Scientist: The site on our target, the bacterial ribonuclease VapC, mixes nonpolar side chains with charged groups and exposed backbone. A binder has to cover the greasy parts while compensating any polar group it takes away from water. How does a 94-residue minibinder manage that?

The target sequence is MIVLDTHALVWWATGSDELSDPARAAIDRELQDGQIIVSAISAWEVAMLVERERLVLAMDVDTWLATIADIDAISFVPVDTEIATKSVHLPGDFHKDPADRMIVATARKLAVPLVTRDEKIRAYSHVKTIW

The starting binder is SAAIERHLAKFAELIKAVARSDMPNEEKVRQLASLFFLLVKRKVPGLDYGKVMEYVMAFLREIFRRAKETGDPEQTARDVDRLIELLRELLASQ

This is the structural model for those sequences.
């Protein structure tokens, strides 16, 4: 079981070469025999990126997200009250936007690695990361 | 199987919708082939996905090239039907 951050999800699902070899290998293992967790906040981030023209998808964002949700290994998990609270109370010195904090809090609650290229998250000692 | 036929029907509709997009054809091919692979990977164990993906990408390139060249939705639909038949055969035969 792993969690993807929003950029890792997009790079993986669109076939981008931005995805590192270790990240691709980890995702491929979970796609075959495991589980890939995506926070519902990543759906919000993707929709925002498309609206702001920072991300161009081959199809409308609702169709894209529905297609991702049809992938057998994928689970979209909500930002419930526990995750929201944990995201505020993350241990140590960690300065990231609310979406990244919620994704990190999700990975911490599940005690699983987070696939991310973000150097501030990778340097954060209270979550295991893959890149 | 019924799951595979559902994914093929969805893929057919996605290709036709994407053919009308302003996106560069290589990006259309890359994004669609990626989603198709992710949808079918667990459904057909032991499939040579590398070879299937080579055929899908080559066929999609031709579909989008002809769609842009002709501007003919009926030609695009016929081309998509040919790809779907090929995929049905490949996924069934292993």
């Amino acid at each position: 079981m792993i969690v993807l951050d929003t950029h890792a999800l997009v790079w993986w699902a669109t076939g981008s070469d931005e995805l590192s070899d270790p990240a691709r290998a980890a995702i491929d293992r979970e796609l075959q025999d495991g589980q890939i967790i995506v926070s519902a906040i990543s759906a919000w981030e993707v929709a925002m990126l498309v609206e702001r023209e920072r991300l161009v998808l081959a199809m409308d964002v609702d169709t894209w997200l529905a297609t991702i949700a049809d992938i057998d290994a994928i689970s979209f998990v909500p930002v419930d009250t526990e995750i929201a609270t944990k995201s505020v109370h993350l241990p140590g010195d960690f300065h990231k936007d609310p979406a990244d904090r919620m994704i990190v809090a999700t990975a911490r609650k599940l005690a699983v690695p987070l696939v991310t290229r973000d150097e501030k998250i990778r340097a954060y000692s209270h979550v295991k990361t893959i890149w | 199987s019924a799951a595979i036929e559902r994914h093929l029907a969805k893929f057919a509709e996605l290709i036709k919708a994407v053919a009308r997009s302003d996106m560069p054809n290589e990006e259309k091919v890359r994004q669609l082939a990626s989603l198709f692979f992710l949808l079918v990977k667990r459904k057909v164990p032991g499939l040579d996905y590398g070879k299937v993906m080579e055929y899908v990408m080559a066929f999609l390139r031709e579909i989008f090239r002809r769609a842009k060249e002709t501007g003919d939705p009926e030609q695009t639909a016929r081309d998509v039907d040919r790809l779907i038949e090929l995929l049905r055969e490949l996924l069934a035969s292993q």

Colleague: Mainly through its second helix, with help from the first and the loop between them. All the structures and binding effects here are computed predictions, and none is a measurement. Each mutant is compared with the baseline, the best design so far, and its mutations carry forward only if it scores higher.

Scientist: Take L35Y. In helix 2, the binder's Leu35 rests against the target's Met59 and Thr67. What does tyrosine do?

Colleague: It brings a large predicted loss. Tyr35 keeps Met59 but loses Thr67, and the binder's Lys10, Met23 and Leu39 also give up contacts. The ring probably needs more room than this spot offers and disturbs the surrounding fit.

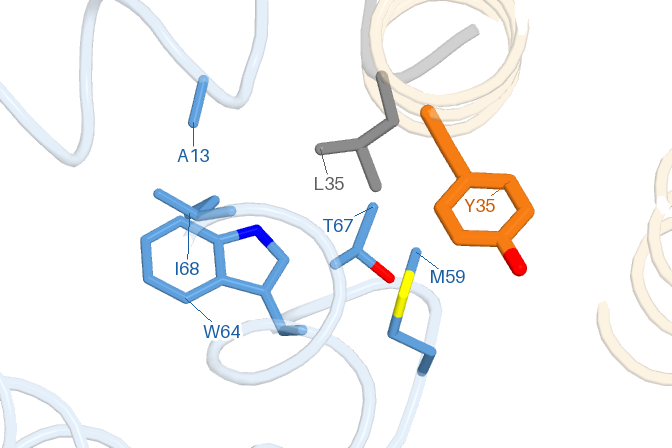
L35Y, with the old side chain in gray, the new in orange, and target residues including Met59, Trp64 and Thr67 in blue. These views use one predicted model apiece and draw its polar contacts as dashes; the text follows the consensus of the predictions, so the two can differ.

Scientist: A turn along, the binder's Leu39 lies against target Thr67 and Asp70. What about L39F?

Colleague: Predicted binding is weaker. Phe39 finds no lasting contact, although binder Arg6 gains a salt bridge to Asp70. The rigid ring may be unable to settle where leucine does.

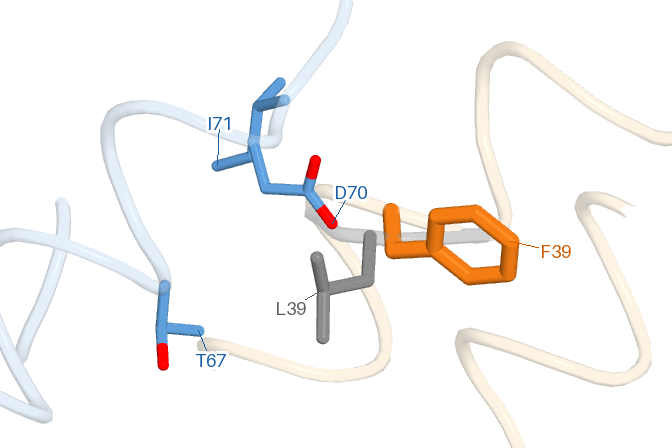
L39F beside target Thr67, Asp70 and Ile71.

Scientist: In helix 1, binder Lys10 touches target Thr67 and forms a salt bridge with Asp70. How does K10R fare?

Colleague: It scores level with the baseline, so lysine stays. Arginine preserves the charge pair and drops the Thr67 contact, which suggests that this bit of packing matters little.

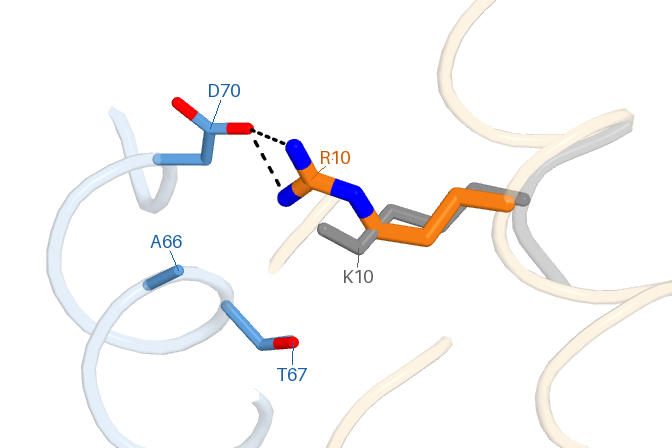
K10R with target Ala66, Thr67 and Asp70.

Scientist: Binder Gln31, in helix 2, sits against target Thr14, Leu57 and Ala58 and hydrogen-bonds to the backbone of Val56 and Ala58. What happens with Q31Y?

Colleague: The mutant scores far below the baseline. It cannot be placed reliably on the target, so its contacts are unknown. Glutamine's amide can donate and accept hydrogen bonds in a compact arrangement that bulky tyrosine probably cannot reproduce.

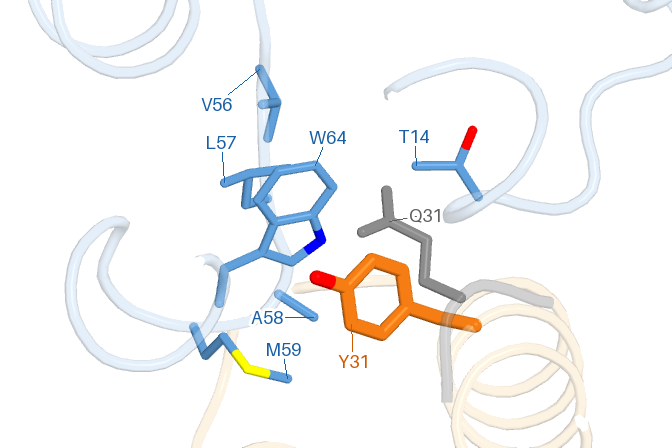
Q31Y near target Thr14, Val56, Leu57 and Ala58.

Scientist: Consider R42N. Late in helix 2, binder Arg42 contacts target Leu31, Gln32 and Ala73 and bonds to the backbone of Gln32 and Gly34.

Colleague: Predicted binding is essentially unchanged. Asn42 only touches Gln32, and binder Leu38 loses target Ala13. Arginine's network may be worth less than it looks, since immobilizing and dehydrating a long, charged side chain has a cost.

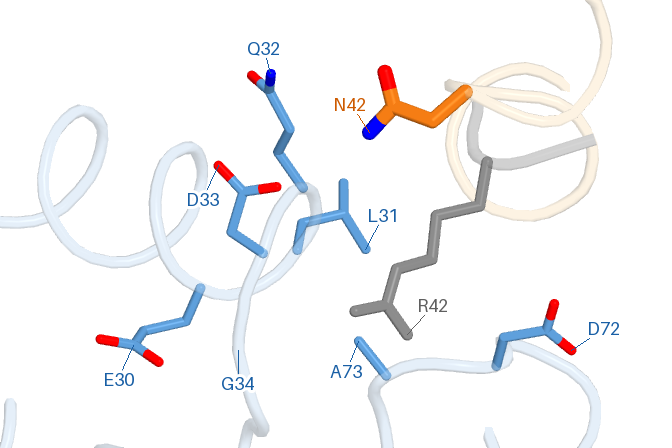
R42N with target Leu31, Gln32, Gly34 and Ala73.

Scientist: Earlier in that helix, binder Arg30 hydrogen-bonds to the backbone of target Thr14 and leans on Gly15. And R30T?

Colleague: That is expected to reduce affinity. Thr30 only grazes Thr14, and is presumably too short to make the backbone bond. Binder Arg6 again pairs with target Asp70, without making up the difference.

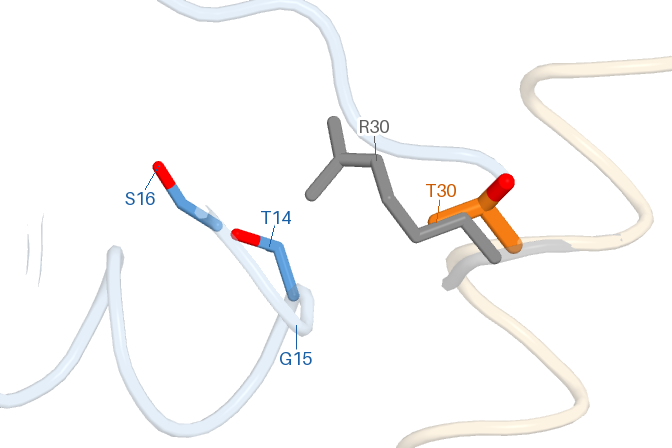
R30T beside target Thr14, Gly15 and Ser16.

Scientist: Q31H returns to the binder glutamine that bonds to the backbone of target Val56 and Ala58. How does histidine do?

Colleague: It scores below the baseline. His31 still touches Thr14 and Ala58, but the backbone bonds and the Leu57 contact disappear, and binder Leu38 loses target Ala13. Polarity alone seems insufficient without the amide's reach and geometry.

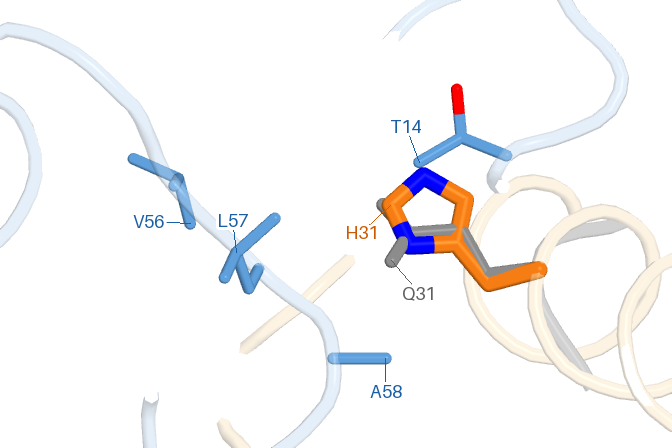
Q31H with target Thr14, Val56, Leu57 and Ala58.

Scientist: What about K10H, replacing the binder lysine that meets target Thr67 and Asp70?

Colleague: The prediction hardly moves. His10 hydrogen-bonds to Thr67, while binder Arg6 takes over the salt bridge to Asp70. Either these compensate, or the original pairing contributes little.

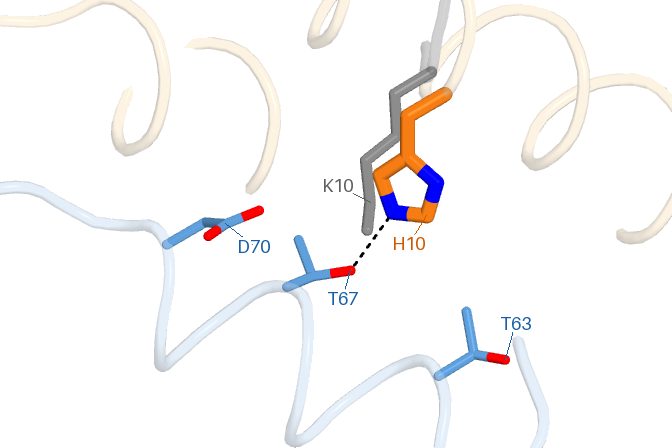
K10H near target Thr63, Thr67 and Asp70.

Scientist: Now R30S with L35V. Binder Arg30 engages target Thr14 and Gly15, while Leu35 covers Met59 and Thr67.

Colleague: Predicted binding is much weaker, and no dependable bound arrangement emerges. Shortening both side chains may remove support on either side of helix 2. Other replacements at each position also score lower, but the blame here cannot be divided.

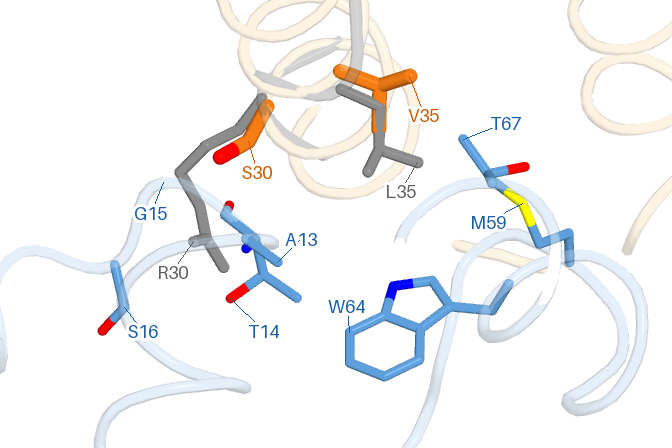
R30S and L35V, overlaid on the earlier design's pose, with target Thr14, Gly15, Met59 and Thr67.

Scientist: How about V18M with R42W? Binder Val18, in helix 1, touches target Ala58, and Arg42 has its network around target Gln32.

Colleague: The pair gives a large predicted loss. Met18 retains Ala58. Trp42 lies against target Leu31 and Gln32 without backbone bonds, binder Lys41 loses Leu31, and binder Lys10 gains a hydrogen bond to Thr67. Since R42N sheds the same backbone bonds harmlessly, added bulk at either position is a likelier cause.

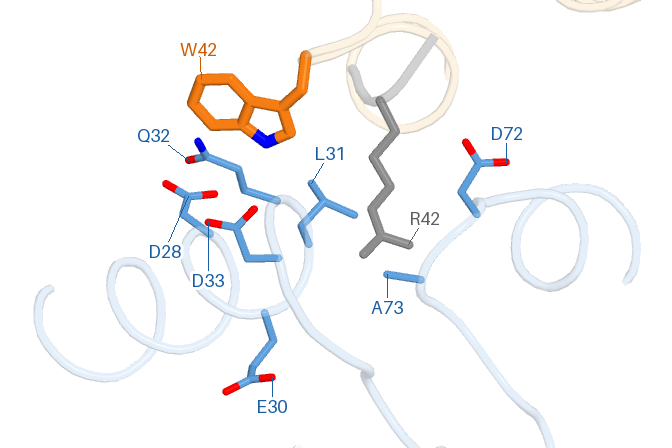
R42W with target Leu31, Gln32, Asp72 and Ala73.

Scientist: S34V and L38N both sit in helix 2. Binder Ser34 bonds to the backbone of target Trp12, Ala13 and Gly15 and touches Thr14; binder Leu38 covers Trp12, Ala13 and Ile71. What follows?

Colleague: The mutant scores about even with the baseline. Val34 touches only Ala13, while Asn38 keeps Trp12 and Ile71. Elsewhere in the binder, Arg42 gains a backbone bond to target Glu30, Gln31 loses its bond to Val56, and Lys41 leaves Leu31. The contacts don't explain why so much loss is tolerated.

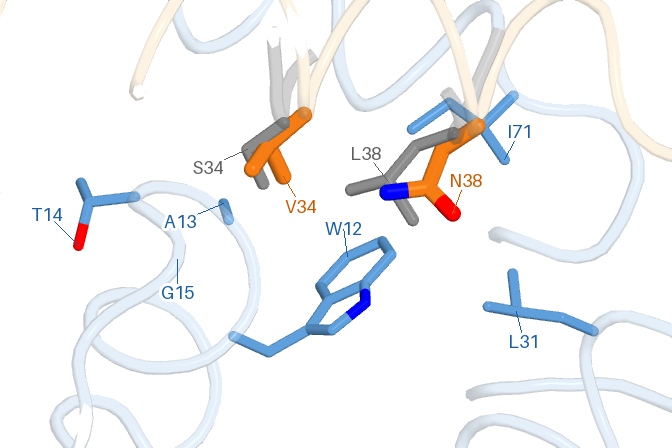
S34V and L38N with target Trp12, Ala13, Gly15 and Ile71.

Scientist: V18A trims the binder valine that touches target Ala58. What is the effect?

Colleague: A predicted gain, making this the new baseline. Ala18 only brushes Ala58, and binder Arg6 pairs with target Asp70. That bridge also appears in mutants that score lower, so it is an unlikely explanation by itself. Perhaps the smaller side chain lets its neighbors settle more comfortably.

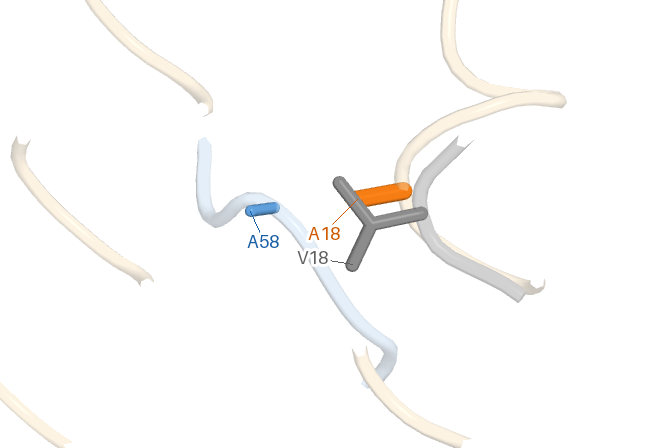
V18A beside target Ala58.

Scientist: In this baseline, binder Arg30 bonds to the backbone of target Thr14 and Gly15, and Leu38 touches Trp12 and Ile71. What do R30I and L38F do together?

Colleague: They are expected to reduce affinity. Ile30 touches Gly15 without hydrogen bonds, while Phe38 adds target Ala13 and Leu31. Binder Arg42 gains contacts too, but Ser34 loses its bonds to Ala13 and Gly15, and Gln31 leaves target Leu57. Removing Arg30 may be the cost, as in R30T, though phenylalanine could contribute.

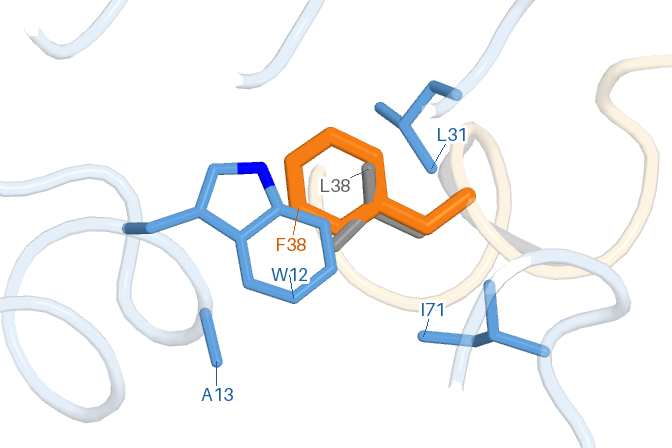
L38F among target Trp12, Ala13, Leu31 and Ile71.

Scientist: Binder Tyr49, in helix 3, has no persistent contact with the target. What about Y49R?

Colleague: Predicted binding is much stronger, and Y49R joins V18A in the baseline. Oddly, Arg49 lies near target Arg24, a like charge. Binder Arg42 also shifts, exchanging packing against target Leu31 and Gln32 for contact with Asp72 and backbone bonds to Glu30 and Gly34. Added positive charge might suit the acidic residues in this region, but the contacts offer no clear explanation.

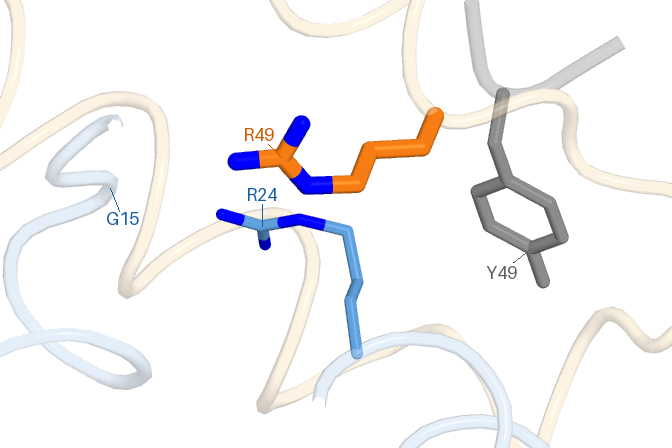
Y49R, with the old binder overlaid on the new pose, near target Gly15 and Arg24.

Scientist: In the binder's loop, Met23 lies across target Val56, Leu57 and Ala58. How does M23N compare?

Colleague: It scores much the same, so methionine stays. Asn23 has no stable contact and binder Ser34 loses its bond to target Trp12, but binder Lys28 and Leu32 now reach Ala58. They may make up for the missing methionine.

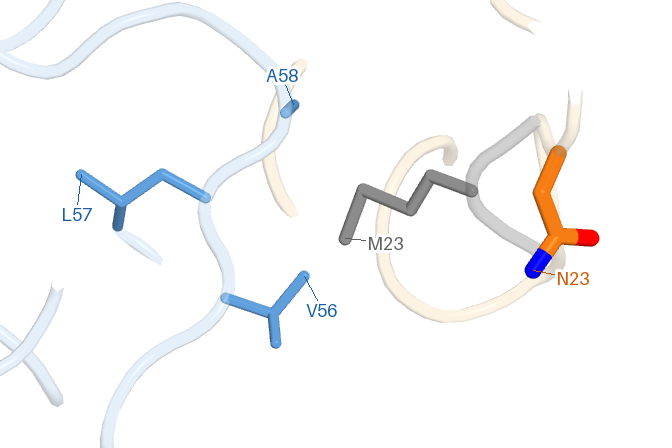
M23N with target Val56, Leu57 and Ala58.

Scientist: L38I moves the branch point of the binder leucine covering target Trp12, Ala13 and Ile71. Does that matter?

Colleague: Predicted affinity holds steady, and leucine remains. Ile38 keeps those partners and adds target Leu31, while binder Arg49 settles against Arg24. This patch seems to accept more than one shape.

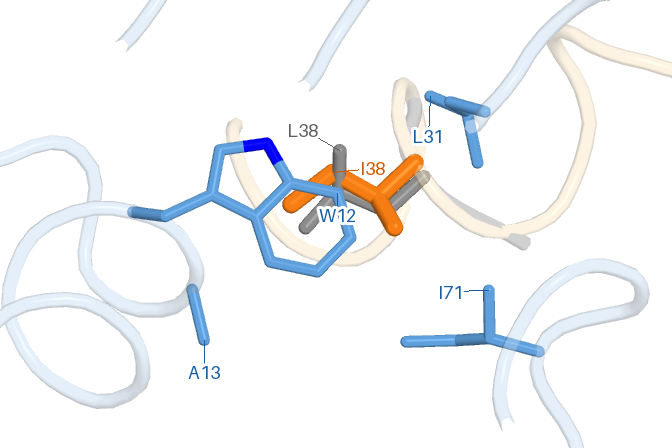
L38I among target Trp12, Ala13, Leu31 and Ile71.

Scientist: Neither Ala17 in the binder's first helix nor Ser21 in its loop consistently touches the target. What about A17G with S21V?

Colleague: That mutant scores above the baseline, and both mutations carry forward. Gly17 stays out of contact, but Val21 meets target Ala58, as does binder Leu32, and Arg49 rests against target Arg24. More nonpolar cover around Ala58 is a plausible reason, although neither mutation is tested alone.

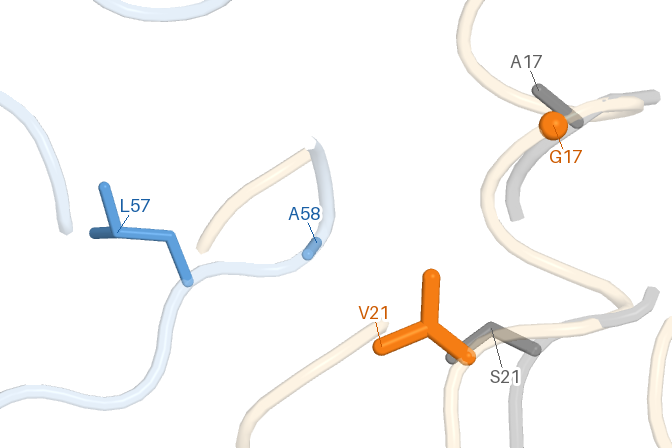
A17G and S21V near target Leu57 and Ala58.

Scientist: Binder His7, in helix 1, just skims target Asp70. What does H7N change?

Colleague: There is no appreciable predicted effect, so histidine stays. Asn7 sits clear of the target, and binder Leu32 loses Ala58. Neither contact appears essential.

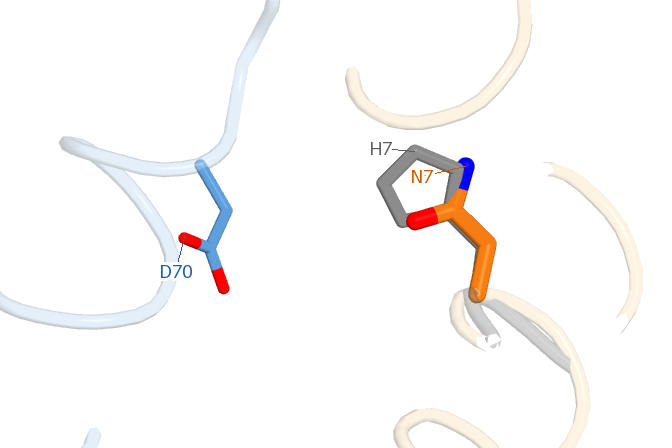
H7N beside target Asp70.

Scientist: And Q31M with L38V? Binder Gln31 still bonds to the backbone of target Val56 and Ala58, and Leu38 covers Trp12, Ala13 and Ile71.

Colleague: The pair is expected to reduce affinity sharply. Met31 touches Thr14 and Leu57 but makes no backbone bonds, and Val38 trades Ala13 for target Leu31. Binder Leu32, Ser34 and Leu39 also lose packing. The missing amide fits the other results at position 31, though valine's share is unresolved.

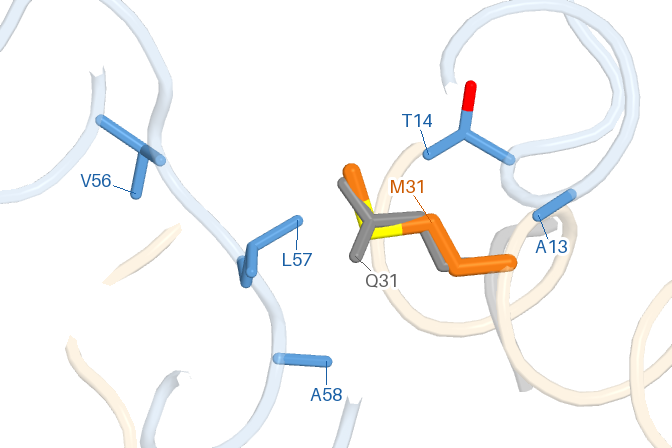
Q31M with target Thr14, Val56, Leu57 and Ala58.

Scientist: Which design comes out best overall?

Colleague: The one carrying A17G, V18A, S21V and Y49R. It scores far above the start, and its interface is predicted with confidence.

Its sequence is SAAIERHLAKFAELIKGAARVDMPNEEKVRQLASLFFLLVKRKVPGLDRGKVMEYVMAFLREIFRRAKETGDPEQTARDVDRLIELLRELLASQ

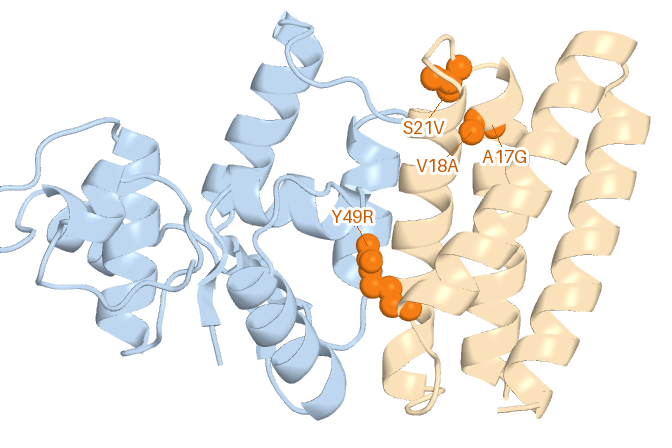
The final complex, with the target in pale blue, the binder in pale orange, and side chains that differ from the start as orange spheres.

Scientist: So what does this target want from a binder?

Colleague: The predictions favor a second helix that combines backbone recognition with closely fitted packing. At binder position 31 they favor glutamine, whose amide meets the backbone of target Val56 and Ala58; every mutant replacing it scores lower. They also favor a long arginine at 30, beside target Gly15, and leucines at 35 and 39, over the target's Met59, Thr67 and Ile71.

Around that core, the preferred binder has a small alanine at 18, valine at 21 together with glycine at 17, and arginine at 49, which gives the largest predicted gain for an uncertain reason. Binder positions 7, 10, 23, 34, 38 and 42 each tolerate at least one substitution, so a rich set of contacts need not mean a residue is indispensable.

The predictions argue against aromatic rings at binder positions 31, 35 and 39, against shortening Arg30, and against pairing methionine at 18 with tryptophan at 42.